# Minibinder design against an archaeal CBS domain-containing protein

The target was a CBS domain-containing protein from Archaea.

Target sequence: MVKPASLAEELRVKDIMSSPVIDADVEESAEDVANKMVRYNVGSIVVTEKGFPVGMITKRDLVYKVVAKNLKPSEVKAKDIMSTPIHVANPDDLIDNALRSMNKLKIDHLAVVHRDKLVGIISTTDILQVTPEILEIVREKMKMGNVKASGEGYTEGFCDACGEWSDMLLRVDDQYLCEDCRMELEGRGGEESGS

Starting minibinder: SSEEFERYKRIFLELAKVFGIPPKVTEKLANVIVNVTPDLLKALDKIEKDYKEIMAFDDSSEENKIKKERMLQELKREFIGFAIVLEELL

All structures and binding effects described here were computed, not measured.

## p.Arg77Ile + p.Ala83Leu

Predicted affinity decreased sharply, and no reliable complex emerged. Binder Arg77, on helix 4, had formed a salt bridge with target Asp126 and hydrogen bonds with target Ser18, Gln129 and the Ile16 backbone. Isoleucine can supply none of these, which probably mattered more than replacing Ala83, a residue that only grazed target Leu7.

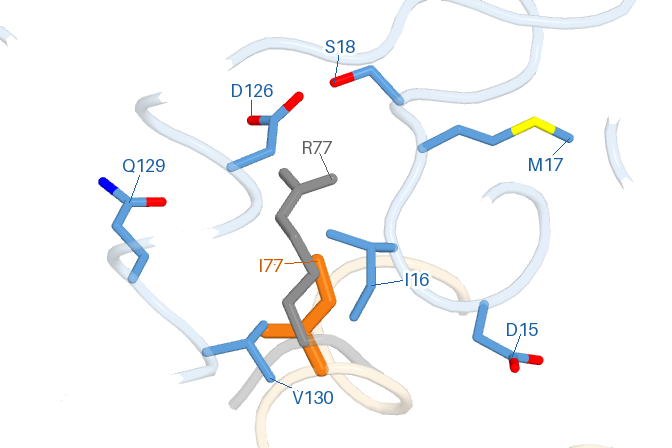
The p.Arg77Ile site near target Ser18, Asp126 and Gln129, with the old side chain gray, the new one orange and target residues blue. In every panel, a dashed line is a polar contact in that particular model; the discussion ignores those that don't recur across predictions.

## p.Val25Ala + p.Glu69Asp + p.Glu87Lys

This mutant was predicted to bind far more weakly, with no dependable placement. Binder Glu87 had hydrogen-bonded to the backbone of target Leu7, and lysine cannot accept such a bond. Shortening Glu69, which lay against target Pro20, may also have hurt. Binder Val25 had made no lasting contact.

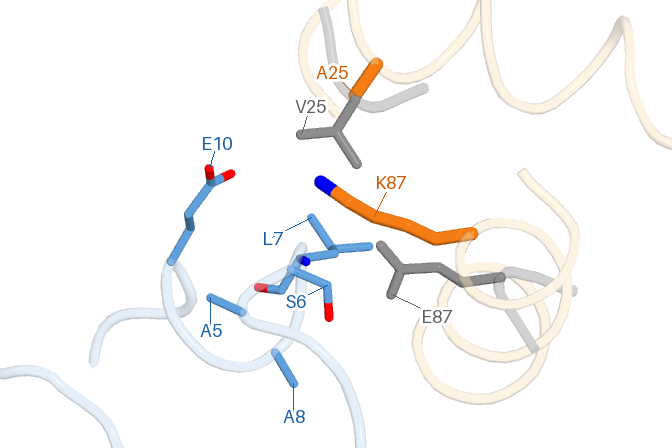
The p.Glu87Lys and p.Val25Ala sites beside target Ser6, Leu7 and Ala8.

## p.Lys46Gln + p.Met71Lys + p.Gln73Lys

These mutations were predicted to stabilize the complex, and the mutant became the reference, the design to beat. The contacts did not explain the gain. Binder positions 46 and 71 stayed clear of the target, Lys73 lacked glutamine's hydrogen bond to the target Met17 backbone, and binder Lys76 lost its salt bridge with target Asp15.

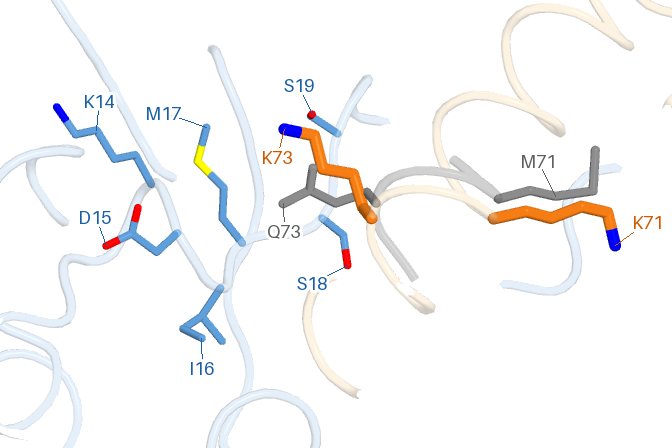
The p.Gln73Lys and p.Met71Lys sites, shown with target Met17 and Ser19.

## p.Val25Ile + p.Ile84Leu

Predicted affinity increased, and both mutations were carried forward. The longer Ile25, on binder helix 2, reached target Ala5 and Leu7, plausibly extending the hydrophobic contact, while Leu84 kept its predecessor's partners, target Leu7 and Ala8. Binder Lys28 and Glu87 gained hydrogen bonds to the target Ala5 backbone and Ser6, respectively, and the Lys76 salt bridge returned.

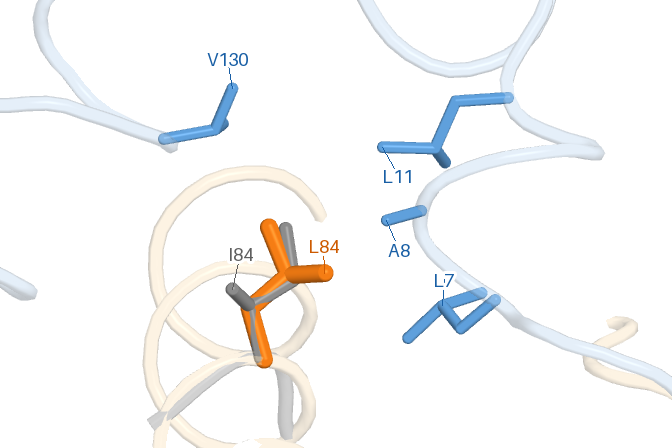
The p.Ile84Leu site near target Leu7 and Ala8, with the old binder laid onto the new pose.

## p.Lys67His + p.Arg77Asp + p.Glu78Asp

The combination was predicted to destabilize the complex severely and yielded no trustworthy structure. Aspartate at binder position 77 would put a negative charge where arginine had paired with target Asp126, making repulsion a likely contributor. Binder Lys67 had rested on target Tyr40, whereas Glu78 had only brushed target Gln129.

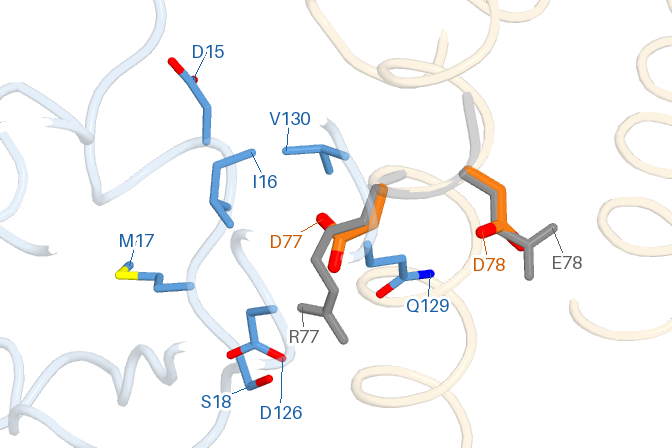
The p.Arg77Asp and p.Glu78Asp sites near target Asp126 and Gln129, with the mutant laid onto the earlier pose.

## p.Arg77Asn + p.Leu84Trp + p.Glu87Ile

A steep decrease in predicted affinity followed, leaving the binder's position uncertain. Asparagine lacks the reach and charge that binder Arg77 offered target Asp126. Tryptophan may have crowded target Leu7 and Ala8, and isoleucine could not reproduce binder Glu87's hydrogen bonds to target Ser6 and the adjoining backbone. Any of these could have been responsible.

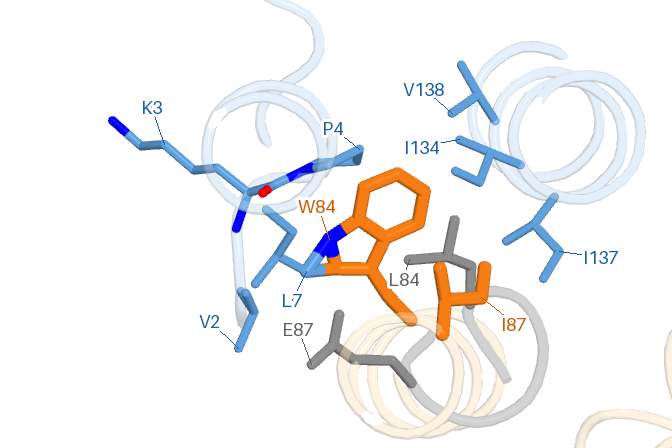
The p.Leu84Trp and p.Glu87Ile sites, shown with target Pro4, Leu7, Ile134 and Val138.

## p.Ile66Gln + p.Arg70Leu + p.Glu78Tyr

These changes were predicted to diminish binding greatly, and no convincing arrangement was found. Binder Ile66 had covered target Pro20 and Tyr40, a surface probably less suited to polar glutamine. Leucine could not replace binder Arg70's hydrogen bond to the target Pro20 backbone. Tyr78 added bulk at a previously marginal contact.

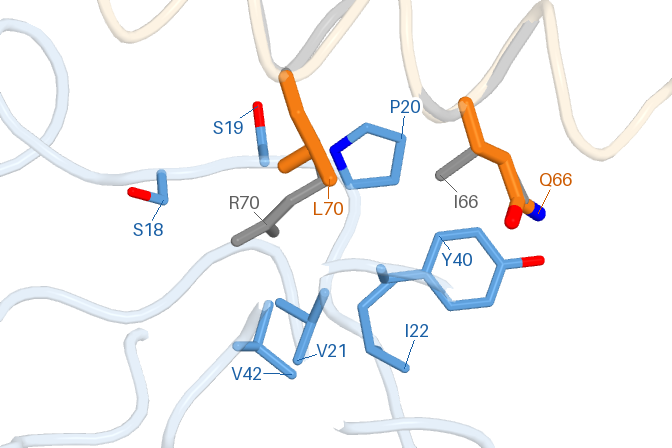
The p.Arg70Leu and p.Ile66Gln sites near target Pro20, Ile22 and Tyr40, with the mutant laid onto the earlier pose.

## p.Ile25Val + p.Lys28Leu

The mutant was predicted to bind much more weakly than the reference. Binder Val25 still touched target Ala5 and Leu7, but Leu28 exchanged lysine's hydrogen bond to the target Ala5 backbone for contact with target Pro4. These modest differences hardly accounted for so large a drop.

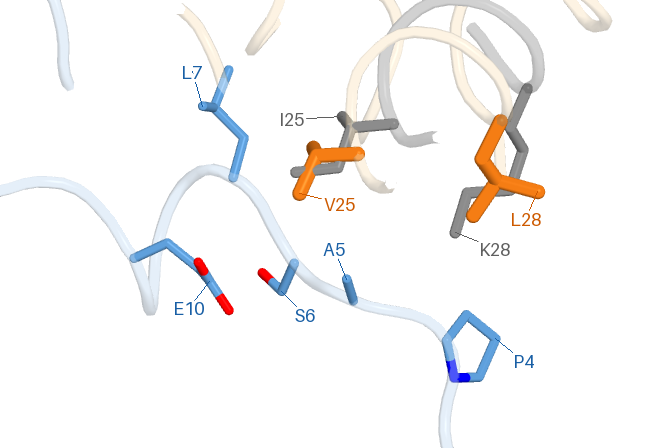
The p.Ile25Val and p.Lys28Leu sites beside target Pro4, Ala5 and Leu7.

## p.Ile25Thr + p.Lys76Arg + p.Leu89Trp

Predicted affinity decreased. The smaller, polar Thr25 scarcely reached target Leu7, Trp89 gave up leucine's contact with target Met142, and binder Glu87 lost its hydrogen bond to target Ser6. Binder Arg76 kept the salt bridge with target Asp15 and added a bond to its backbone, so reduced hydrophobic packing seemed the likelier cause.

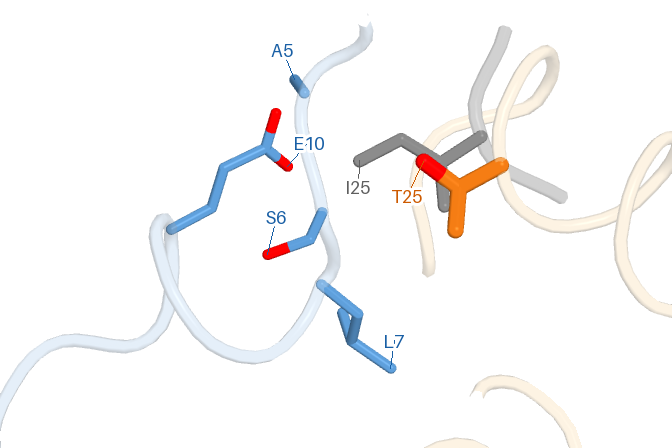
The p.Ile25Thr site beside target Ala5 and Leu7.

## p.Ile66Leu + p.Glu78Asp

Together, these mutations were predicted to destabilize the complex substantially. Binder Leu66 retained target Pro20 and Tyr40, while position 78 traded a faint contact with target Gln129 for one with Ser150. The binder shifted and gained contacts elsewhere, including target Arg139 and Met142, leaving no clear explanation for the loss.

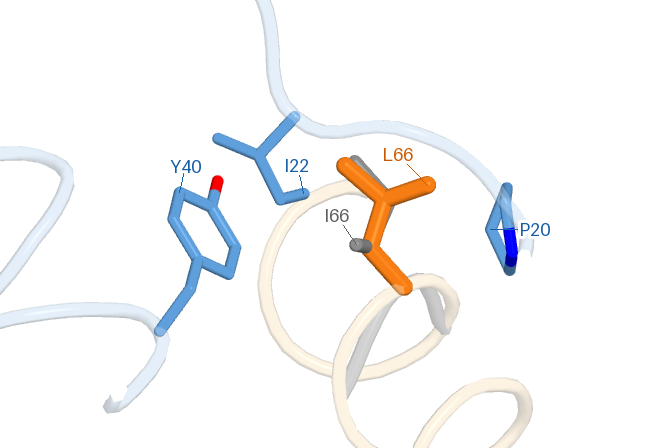
The p.Ile66Leu site near target Pro20 and Tyr40, with the old binder laid onto the new pose.

## p.Glu14Lys + p.Val85Ala + p.Glu88Lys

This set was predicted to boost binding and became the new reference. Both replaced glutamates had lacked stable contacts. Now Lys14, on binder helix 1, lay against target Phe158 and Trp165, and Lys88 formed a salt bridge with target Glu133. Aromatic faces and carboxylates both suit lysine, which may explain the gain.

The binder also moved, bringing its Ile11 and Glu48 onto target Phe158 and letting its Tyr51 hydrogen-bond to target Glu156. Ala85 lacked valine's contact with target Val138, and the Lys76 salt bridge disappeared.

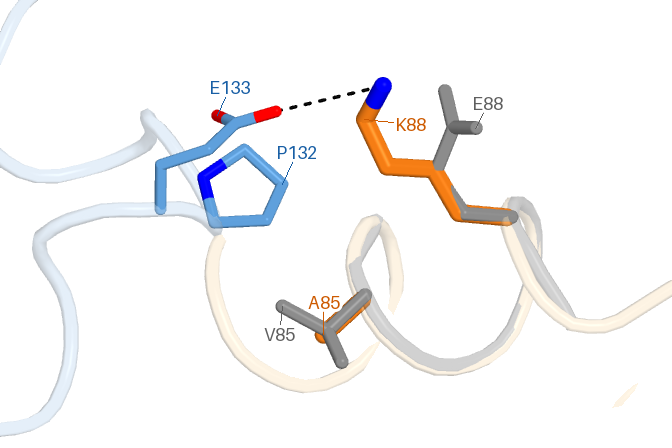
The p.Glu88Lys and p.Val85Ala sites near target Pro132 and Glu133, with the old binder laid onto the new pose.

## p.Lys28Gln + p.Glu78Pro + p.Gly81Ala

The mutant was predicted to bind more tightly and replaced the reference. Binder Ala81 packed against target Val130 and Leu135, which glycine had only skimmed, so its methyl group may have filled a small gap. Binder Ala43 also reached target Leu135, and the Lys76 salt bridge re-formed.

The gain came despite Gln28 losing the bond to target Ala5 and Pro78, a residue normally awkward in helices, giving up glutamate's packing on target Gln129, Arg139 and Met142.

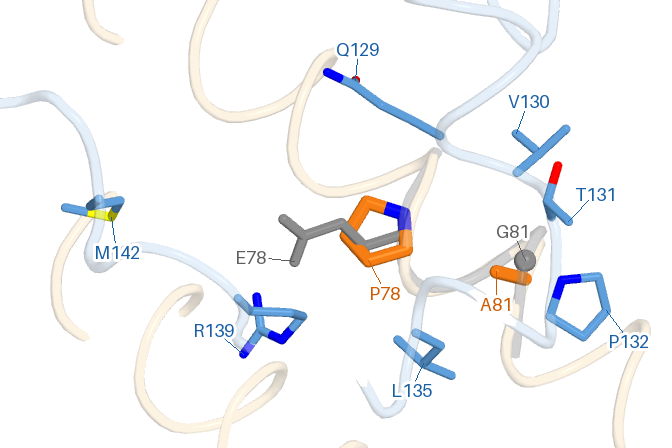
The p.Glu78Pro and p.Gly81Ala sites near target Gln129, Val130 and Leu135.

## p.Asp58Asn + p.Arg70Gln + p.Glu87Gly

Predicted affinity decreased drastically, with no credible binding geometry. Glycine removed the binder side chain that had bonded to the backbone of target Leu7 and Ala8, and Gln70 may have been too short to reach the target Pro20 backbone as arginine had. Binder Asp58, in a loop, had only grazed target Ser150.

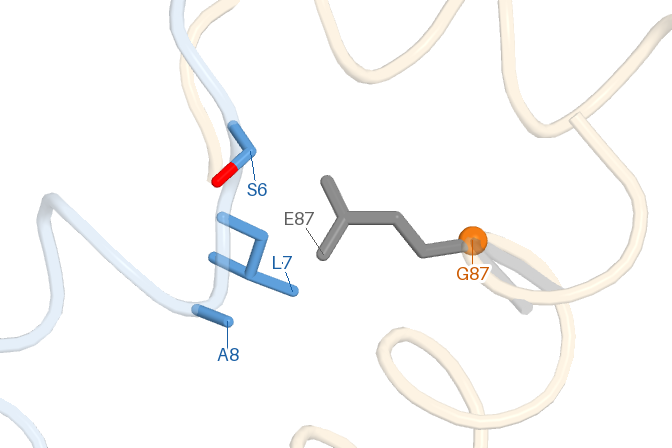
The p.Glu87Gly site beside target Ser6, Leu7 and Ala8, with the mutant laid onto the earlier pose.

## p.Met55Leu + p.Lys76Thr + p.Arg77Lys

These mutations were predicted to diminish binding. Binder Lys77 preserved the salt bridge with target Asp126 but none of arginine's hydrogen bonds, suggesting that charge alone was an incomplete substitute. However, Thr76 also lost the salt bridge with target Asp15, Leu55 left target Glu156, and a shift pulled binder helix 1 off target Phe158.

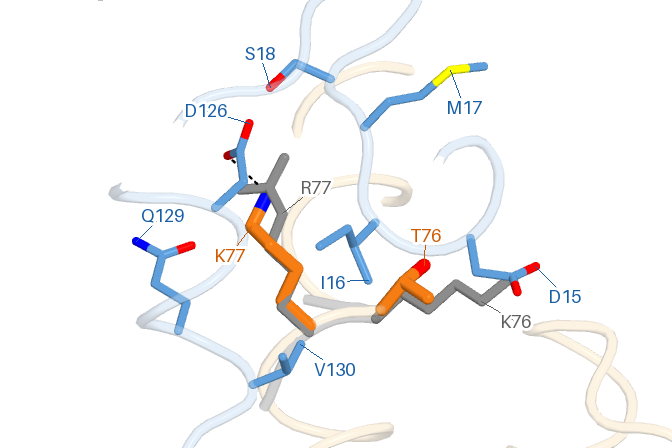
The p.Arg77Lys and p.Lys76Thr sites near target Asp15, Ser18 and Asp126.

## p.Lys14Glu + p.Gln46Lys + p.Ala81Ile

The mutant was predicted to bind far more weakly. Binder Glu14 lost lysine's contacts with target Phe158 and Trp165, and Lys46 lost glutamine's contact with target Arg139, perhaps through charge repulsion. Ile81 met target Gln129 instead of Val130 and Leu135, and its bulk may have driven the accompanying shift of the binder.

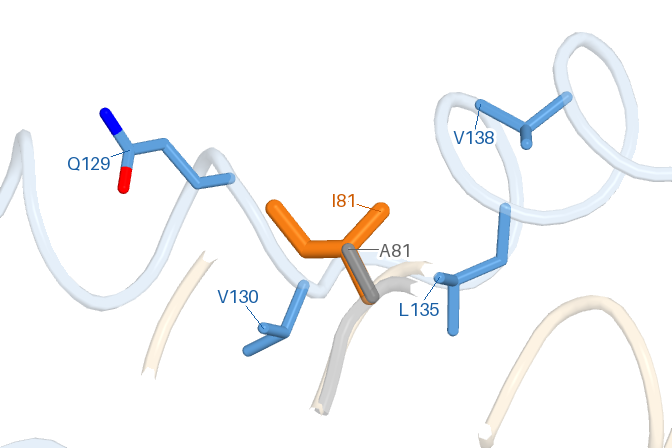
The p.Ala81Ile site near target Gln129, Val130 and Leu135, with the old binder laid onto the new pose.

## p.Glu48Asn + p.Phe57Met + p.Lys67Ile

Predicted affinity was essentially unchanged, and the reference stood. Binder Asn48 and Ile67 lost hydrogen bonds to the backbones of target Phe158 and Arg39, respectively, and Met57 kept target Val147 but lost Met144. A new salt bridge between binder Glu63 and target Arg39 may have compensated.

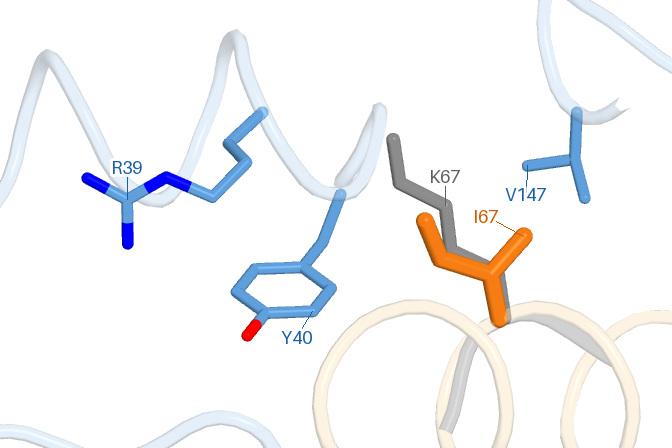
The p.Lys67Ile site beside target Arg39, Tyr40 and Val147.

## The final design

The best design was the p.Lys28Gln + p.Glu78Pro + p.Gly81Ala mutant, which inherited all earlier accepted mutations. It was predicted to bind far more tightly than the starting minibinder, with a confidently modelled interface.

Final sequence: SSEEFERYKRIFLKLAKVFGIPPKITEQLANVIVNVTPDLLKALDQIEKDYKEIMAFDDSSEENKIKKERKLKELKRPFIAFALALEKLL

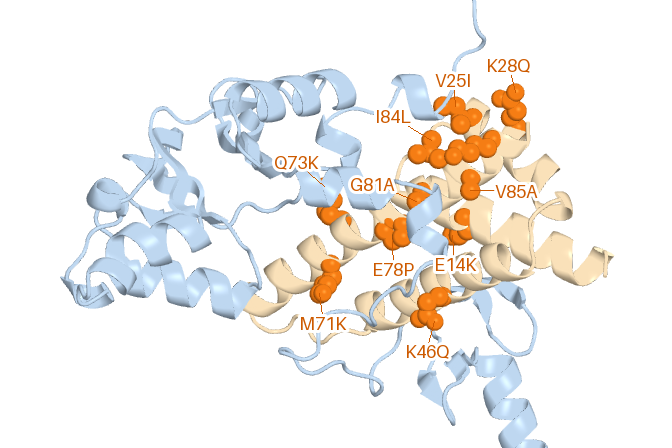
The final complex, with the target pale blue, the binder pale orange and side chains that differ from the start as orange spheres.

## What the predictions favored

Binder helix 4 carried much of the interface. The predictions favored Arg77 for target Asp126 and its hydrogen-bonding neighbors, Arg70 for the target Pro20 backbone, and Glu87 for the backbone of target Leu7 and Ala8. Every mutant altering one of these fared worse, although always alongside other mutations.

The preferred hydrophobic residues were binder Ile25 and Leu84 at target Leu7, Ile66 at target Pro20 and Tyr40, and a small Ala81 at target Val130 and Leu135. Lysines at binder positions 14, 76 and 88 suited the target's Phe158 and Trp165 pair, Asp15 and Glu133, respectively. Binder helix 3 added Tyr51 against target Glu156, and salt bridges from Asp50 and Lys52 to target Arg139 and Asp160.

The predictions argued against an acidic residue facing target Asp126, bulkier side chains at binder positions 81 and 84, and smaller or polar ones at 25. Since no mutation was tested alone, these preferences remained inferences.